The surface covered by this nanobody was a largely hydrophobic patch, formed by helices and a neighbouring strand and bordered by charged side chains and an N-terminal loop, on a type II toxin-antitoxin system RelE family toxin from Dolichospermum. All structures and binding effects described here were computed and would need to be confirmed by experiment.

Target sequence: MNEGKQYKLKIKKSARKELLKLQPKFFKQVMSKIITLLDNPQPQDYKSLKGCPDLYRVDQGEFRIIYTIQEEEIEIFRVGKRNDDEVYENL

Starting nanobody sequence: QVQLQESGGGLVQAGGSLRLSCAGSGRLSDFLFVAWFRQAPGKEREFVSSIFMEGGFTVYRDSVKGRFTIARDNAANAVYLQMNSLKPEDTAVYYCAAYDARSNSLYWGQGTQVTVSS

A model of the two together, with the target as the first chain:
Amino acid sequence: MNEGKQYKLKIKKSARKELLKLQPKFFKQVMSKIITLLDNPQPQDYKSLKGCPDLYRVDQGEFRIIYTIQEEEIEIFRVGKRNDDEVYENL
Amino acid sequence: QVQLQESGGGLVQAGGSLRLSCAGSGRLSDFLFVAWFRQAPGKEREFVSSIFMEGGFTVYRDSVKGRFTIARDNAANAVYLQMNSLKPEDTAVYYCAAYDARSNSLYWGQGTQVTVSS
Repeated sequence: MNEGKQYKLKIKKSARKELLKLQPKFFKQVMSKIITLLDNPQPQDYKSLKGCPDLYRVDQGEFRIIYTIQEEEIEIFRVGKRNDDEVYENL
Repeated sequence: QVQLQESGGGLVQAGGSLRLSCAGSGRLSDFLFVAWFRQAPGKEREFVSSIFMEGGFTVYRDSVKGRFTIARDNAANAVYLQMNSLKPEDTAVYYCAAYDARSNSLYWGQGTQVTVSS
């Protein structure tokens, strides 16, 4: 039960770089999705990534967010376009 | 370590207004974003609103759009949540949180109680 939990948020340096490259409209949308993970780390659209234990994904428009959930900490590992295999590289 | 403190909570009748403030020991304009969350007794915490310091973009939970306004005041080193047309379902403890990309850390305040009576 995560009632009253205050999740820690970490964003990997590479993910922060990808976020800062986004046009303002997409940055707002993607960051808004990331912030809502602090309330619900496993929203209806989340998926576990096969072959990568403890990695999850959610989508916002054409973008995919790859993240972990560990001990009240959410870490954003990657942000990229859903149809771009680069989002999965070096995970 | 950044310390955040909320203020401005209290008891108000439905339809009334309150203004919450989030102040920090560090410069709030240096964070990537500042956000408000709320939690009513027996319920999960929920996102309310956020402001991104670069660009000034704002985001609102659907149920508060048009009633709540988030804004920053860099001279006062504070972020405000103006809450108008309050409803009993807005009753909760309100928390501010700020994400500092330099330390890769999210900091939370202690919360301020908002109670809206019918």

Residues were numbered sequentially along each chain, not by an antibody scheme. In the starting model, CDR1 and CDR2 lay against the target helix bearing F27, K28, M31 and I35, CDR3 met the strand from L9 to I11, and the framework reached L38, D39 and the N-terminal loop. Each mutant was built from and compared with the parent sequence, meaning the best design up to that point.

The first mutation, F52→L, replaced a CDR2 ring that rested on target F27, M31 and I35. It was predicted to be tolerated, and the parent sequence was kept. The leucine touched target F27, K28 and M31, and binder L32 gained contact with F27 and M31, while binder Q39 and R45 lost hydrogen bonds to target G4 and L38, respectively. The gains and losses may have balanced.

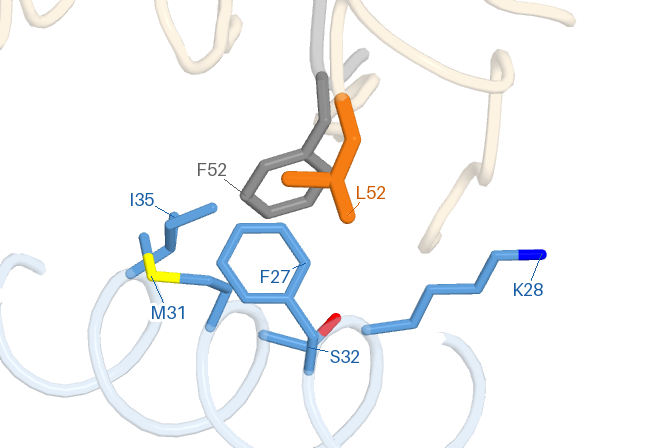
F52→L beside target F27, K28, M31 and I35, with the old side chain in gray, the new one in orange and target residues in blue. Here and below, any dashes link polar atoms that lie close in one sampled model; only those that persist from model to model count as bonds in the text.

In CDR3, A101→F enlarged a residue that only grazed target R16. This was predicted to boost binding greatly, and the mutant became the parent sequence. The ring lay against target I11, R16 and F27, its backbone hydrogen-bonded to R16, and binder L32 met target F27 and M31. Filling space between the strand and helices probably outweighed small contact losses elsewhere.

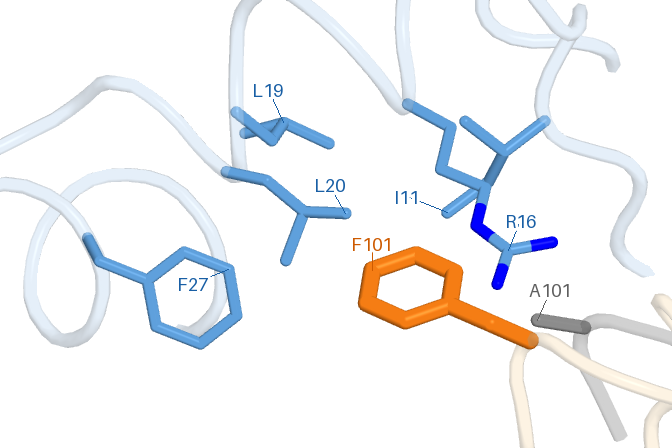
A101→F among target I11, R16, L19, L20 and F27.

F52→L was then made in this background, where the phenylalanine contacted target K28, M31 and I35. Predicted binding was essentially unchanged, and the mutation was not retained. L52 sat on target F27 and K28 while binder S50 picked up I35, suggesting that a neighbour could compensate for the smaller side chain.

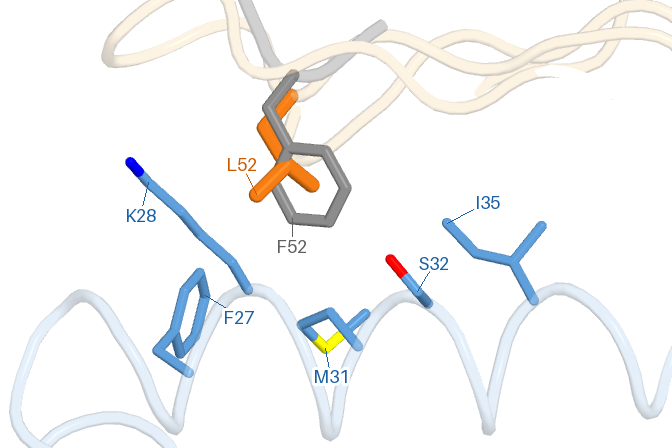
F52→L with target F27, K28, M31, S32 and I35.

N104→I altered a CDR3 asparagine that lay along target K10 and I11, hydrogen-bonding to K10 through its backbone and to the I11 backbone through its side chain. The change was predicted to be severely damaging. No reliable bound arrangement emerged, plausibly because a hydrocarbon side chain cannot replace the amide's hydrogen bond to the strand.

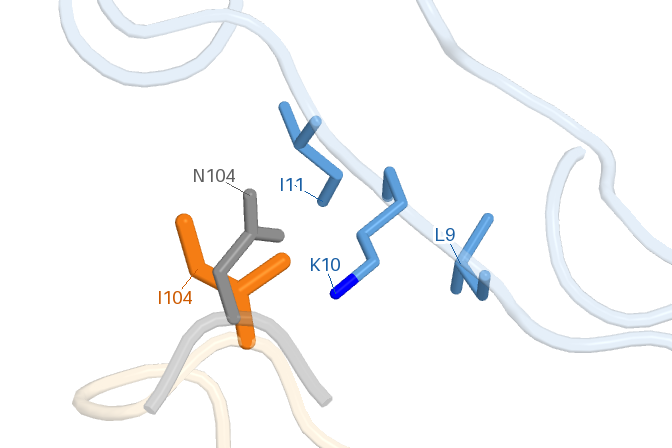
N104→I next to target L9, K10 and I11.

One mutant combined F33→Y, F52→V, F57→D and N104→W. In the parent sequence, F33 of CDR1 and F52 shared target M31 and I35, F52 and F57 of CDR2 touched K28, and N104 bonded to the strand. The mutant was expected to be a far weaker binder and could not be placed with confidence. Either thinner hydrophobic cover on the helix or loss of the amide could have been responsible.

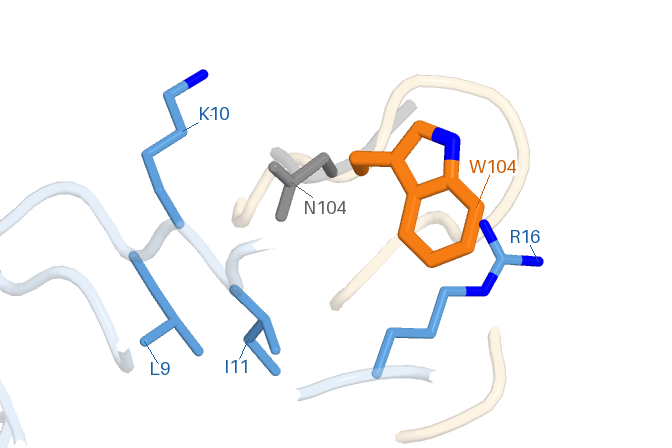
N104→W near target L9, K10, I11 and R16, with the mutant laid onto the earlier design's pose.

F52→V, Y99→F, F101→W and N104→D changed one residue on the target helix and three in CDR3, where Y99 touched target L9 and I11, F101 touched I11, R16 and F27, and N104 followed the strand. Together they were predicted to impair binding sharply. The complex was too uncertain to assign a cause, although aspartate, despite resembling asparagine in shape, lacks its hydrogen-bond donor.

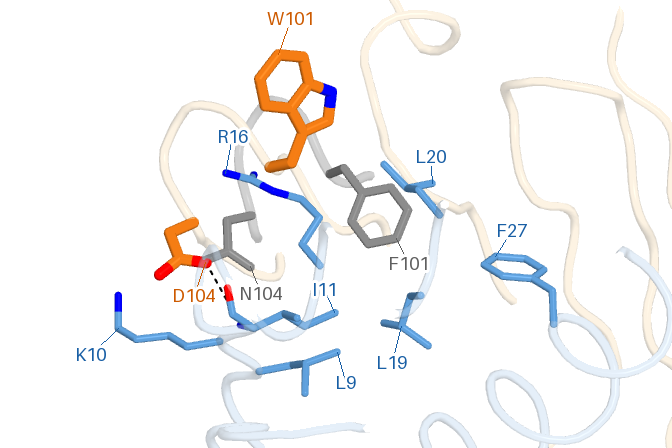
N104→D and F101→W with target L9, K10, I11, R16 and F27.

F33→I and F52→Y, at residues covering target M31 and I35, were joined by Y99→F and N104→W, at residues facing the strand. Binding was predicted to diminish greatly, and no dependable pose was found. Like the preceding three mutants, this one lacked N104, a possible common cause that did not exclude harm from the other mutations.

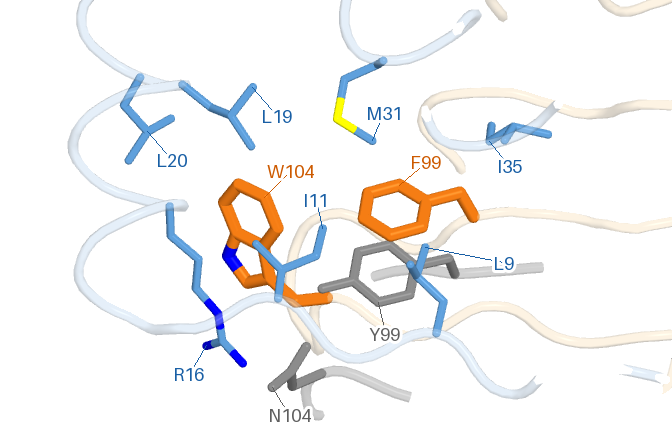
N104→W and Y99→F with target L9, I11, R16, M31 and I35.

L106→M exchanged a CDR3 leucine seated against target L9 and L38. It was predicted to be strongly damaging. Methionine kept both partners, and binder R61 even gained a salt bridge to target D39, so the contacts did not explain the result. Branched leucine may simply have fitted better than a more flexible chain.

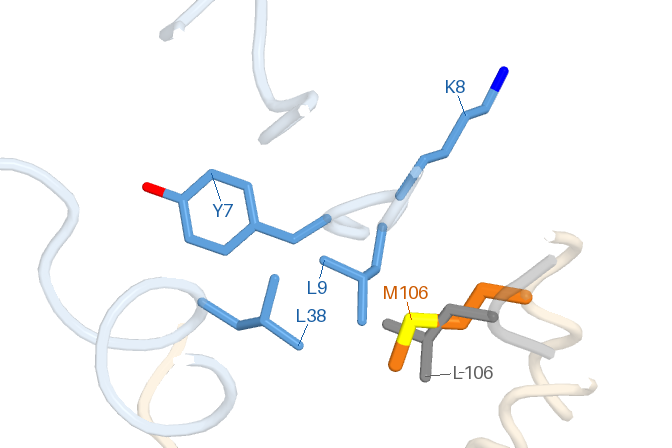
L106→M beside target Y7, K8, L9 and L38.

Another mutant carried F57→Y, Y99→W, F101→Y and S105→A. F57 had touched target K28, Y99 and F101 had covered L9, I11, R16 and F27, and S105 of CDR3 had only brushed L9 and K10. A much weaker binder was expected, with no well-defined complex. Added bulk at 99 or a hydroxyl at 101 might have suited the hydrophobic patch poorly, but neither was tested alone.

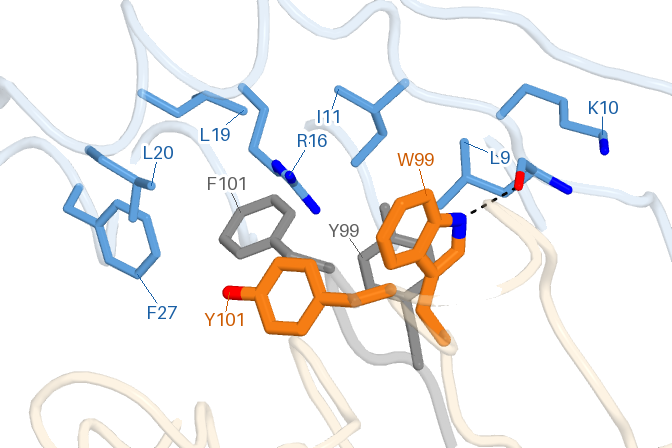
Y99→W and F101→Y among target L9, I11, R16, L19, L20 and F27.

F52→L, Y99→F, D100→S and S105→R involved the helix contact at 52, the contact of 99 with target L9 and I11, and two CDR3 residues with little or no hold on the target. The set was predicted to be tolerated but was not carried forward. F99 kept both partners, suggesting that the hydroxyl was dispensable, L52 met target F27 and K28, and S100 and R105 stayed peripheral. Binder N104 lost its backbone bond to target K10 but kept its side-chain bond to I11.

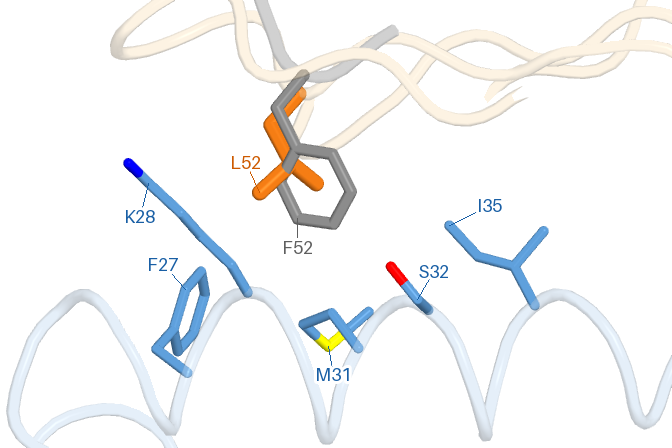
F52→L against target F27, K28, M31, S32 and I35.

F52→L was also combined with E54→D, Y99→N and F101→A. E54 in CDR2 had no persistent partner, whereas the three aromatic residues spanned the target's helices and strand. This combination was predicted to impair binding severely and gave no trustworthy pose. Removal of both CDR3 rings was the likeliest reason, since F52→L alone had been neutral.

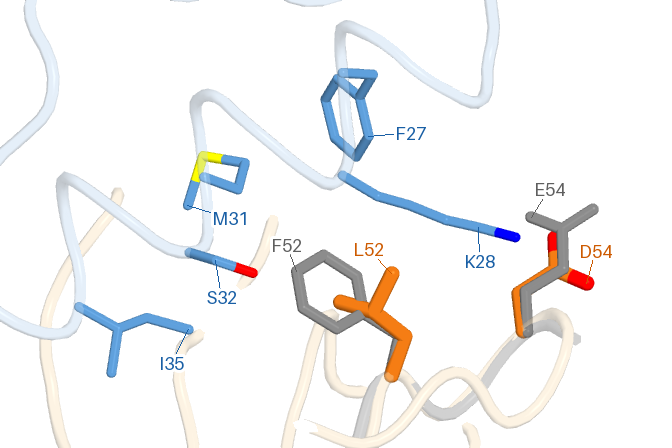
F52→L and E54→D with target F27, K28, M31 and I35, the mutant being laid onto the earlier design's pose.

L32→A, F52→L, Y99→F and R102→D were introduced together. L32 in CDR1 had touched target F27 and M31, F52 and Y99 had their helix and strand contacts, and R102 in CDR3 had no stable partner. The mutant was predicted to improve binding and became the parent sequence, with all four mutations retained. D102 formed a salt bridge with target R16, L52 covered F27, K28 and M31, and F99 stayed on L9 and I11. Binder S50 reached target I35, while A32 left the interface. Replacing a positive charge with a negative one near R16 plausibly helped, although no mutant isolated that change.

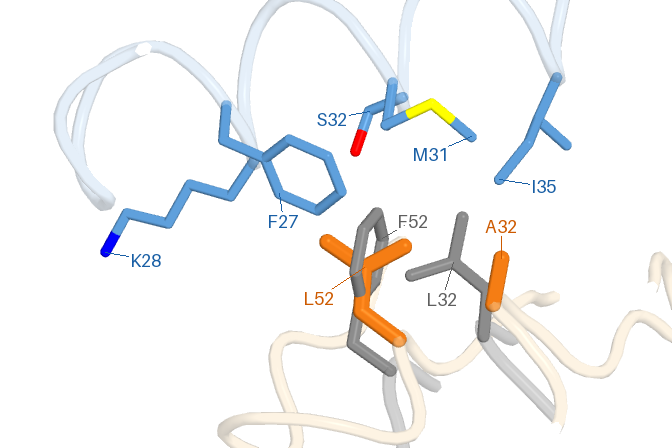
F52→L and L32→A near target F27, K28, M31 and I35.

S50→V modified the CDR2 serine now lying against target I35. It was predicted to diminish binding markedly. Valine touched the same residue, so the contacts offered no explanation, though there may have been little room for a branched side chain.

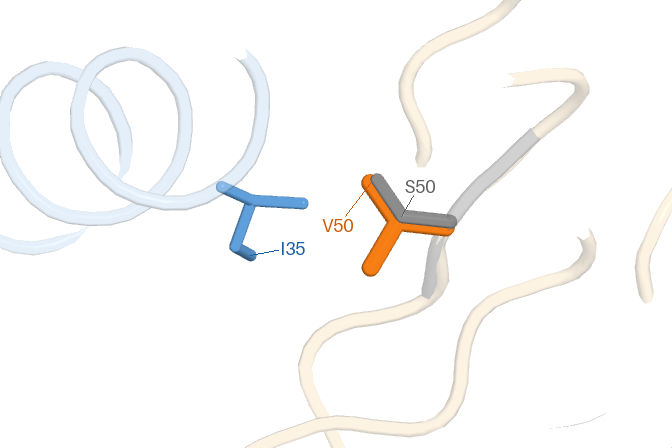
S50→V beside target I35.

L106→R replaced the leucine contacting target L9 and L38. The mutant was expected to be a far weaker binder, and its placement was uncertain. A long, charged side chain probably suited these leucines badly, and the earlier methionine result suggested that shape mattered as well.

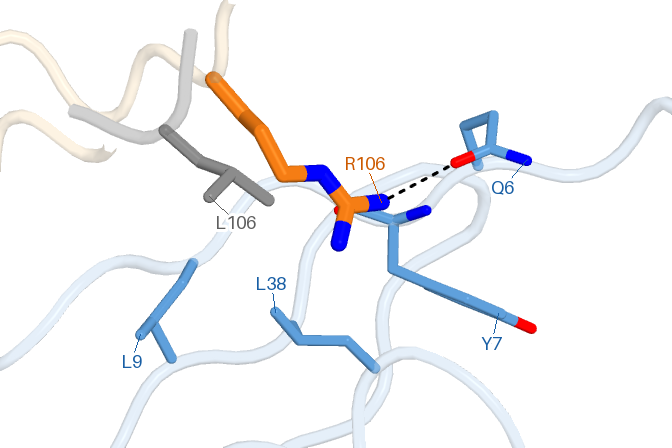
L106→R with target Q6, Y7, L9 and L38.

At the adjacent position, S105→R changed a residue that skimmed target L9 and K10. The mutation was predicted to be neutral and was not kept. Arginine made equally marginal contact, consistent with a side chain directed mostly toward solvent.

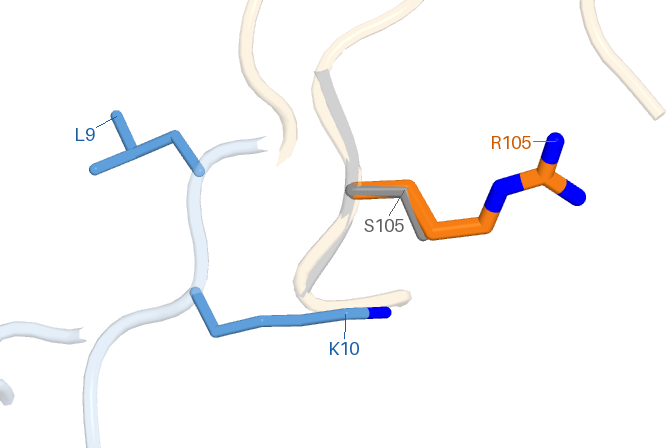
S105→R near target L9 and K10.

E54→D shortened a CDR2 side chain with no lasting target contact. It was predicted to be tolerated, leaving the parent sequence in place. Aspartate also stayed clear of the target and preserved the charge, which probably explained the lack of effect.

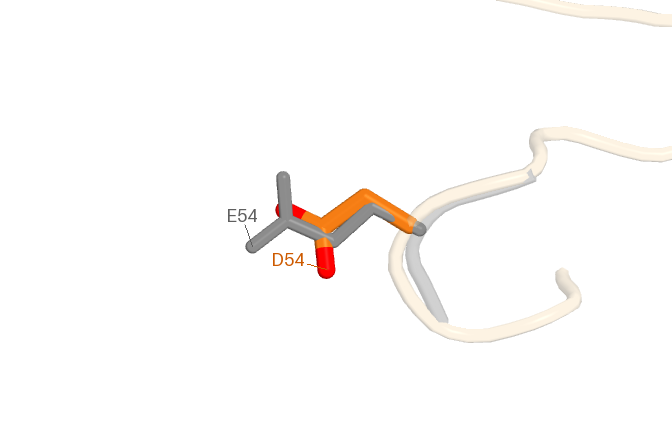
E54→D, with no target residue close enough to be drawn.

F99→T substituted the ring resting on target L9 and I11. This was predicted to be highly damaging, and no convincing complex was obtained. Threonine was probably too small and polar to cover a surface that both tyrosine and phenylalanine had reached.

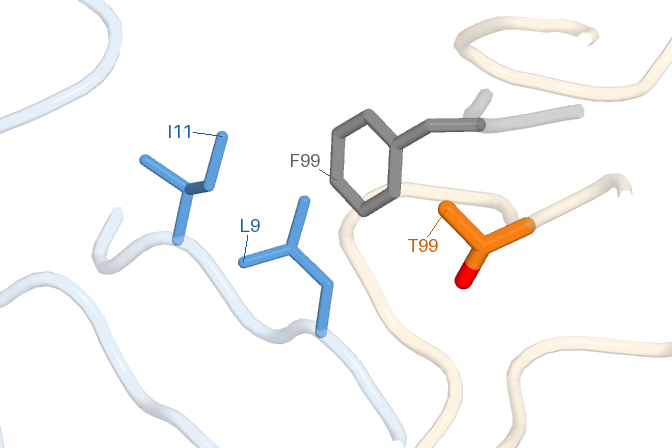
F99→T beside target L9 and I11.

A32→L, F99→Y and F101→A restored starting residues and were accompanied by S105→K. A32 and S105 had made little or no contact, F99 had touched target L9 and I11, and F101 had engaged I11 and R16. The mutant was predicted to impair binding greatly. L32 regained target F27 and M31 and Y99 kept its partners, but K105 made no stable contact, A101 scarcely reached R16, and D102 lost its salt bridge. Loss of the ring at 101 was the most probable cause, given its large effect when introduced alone.

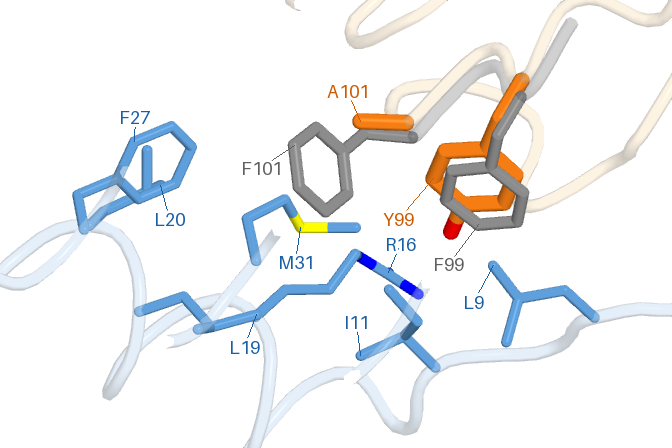
F101→A and F99→Y among target L9, I11, R16, F27 and M31.

The best design overall carried L32→A, F52→L, Y99→F, A101→F and R102→D. Its interface was modelled with confidence, and it was expected to be a much stronger binder than the starting nanobody.

Final nanobody sequence: QVQLQESGGGLVQAGGSLRLSCAGSGRLSDFAFVAWFRQAPGKEREFVSSILMEGGFTVYRDSVKGRFTIARDNAANAVYLQMNSLKPEDTAVYYCAAFDFDSNSLYWGQGTQVTVSS

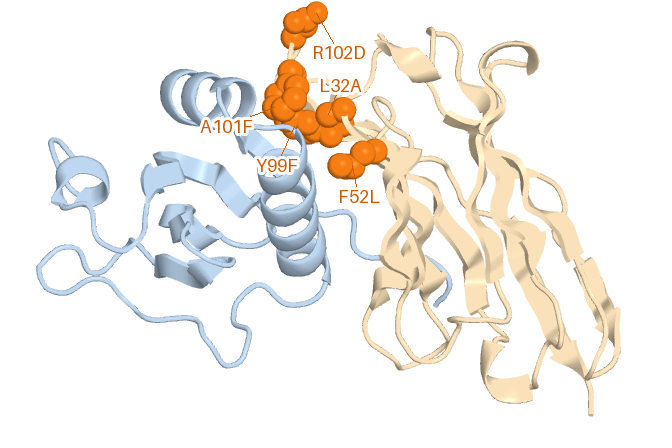
The whole final complex, with the target in pale blue, the binder in pale orange and side chains that differ from the start as orange spheres.

Taken together, the predictions favored a binder whose CDR3 closely matched the target strand and the hydrophobic surface beside it. This meant phenylalanine at 101 against target I11 and R16, phenylalanine or tyrosine at 99 over L9 and I11, asparagine at 104 to hydrogen-bond with the strand backbone, and leucine at 106 against L9 and L38. Aspartate at 102, opposite target R16, was favored as part of a combination. Over the target helix, binder position 52 accepted leucine or phenylalanine, and position 50 preferred serine to valine. Binder F33 and F57 and framework residues F37, R45, F47 and W108 completed the interface, although none was varied alone, while peripheral positions 54 and 105 tolerated the single changes tried. The predictions disfavored small residues at 99 or 101, replacement of N104, and methionine or arginine at 106. At 50 and 106, even modest substitutions that preserved the contacts were predicted to be costly.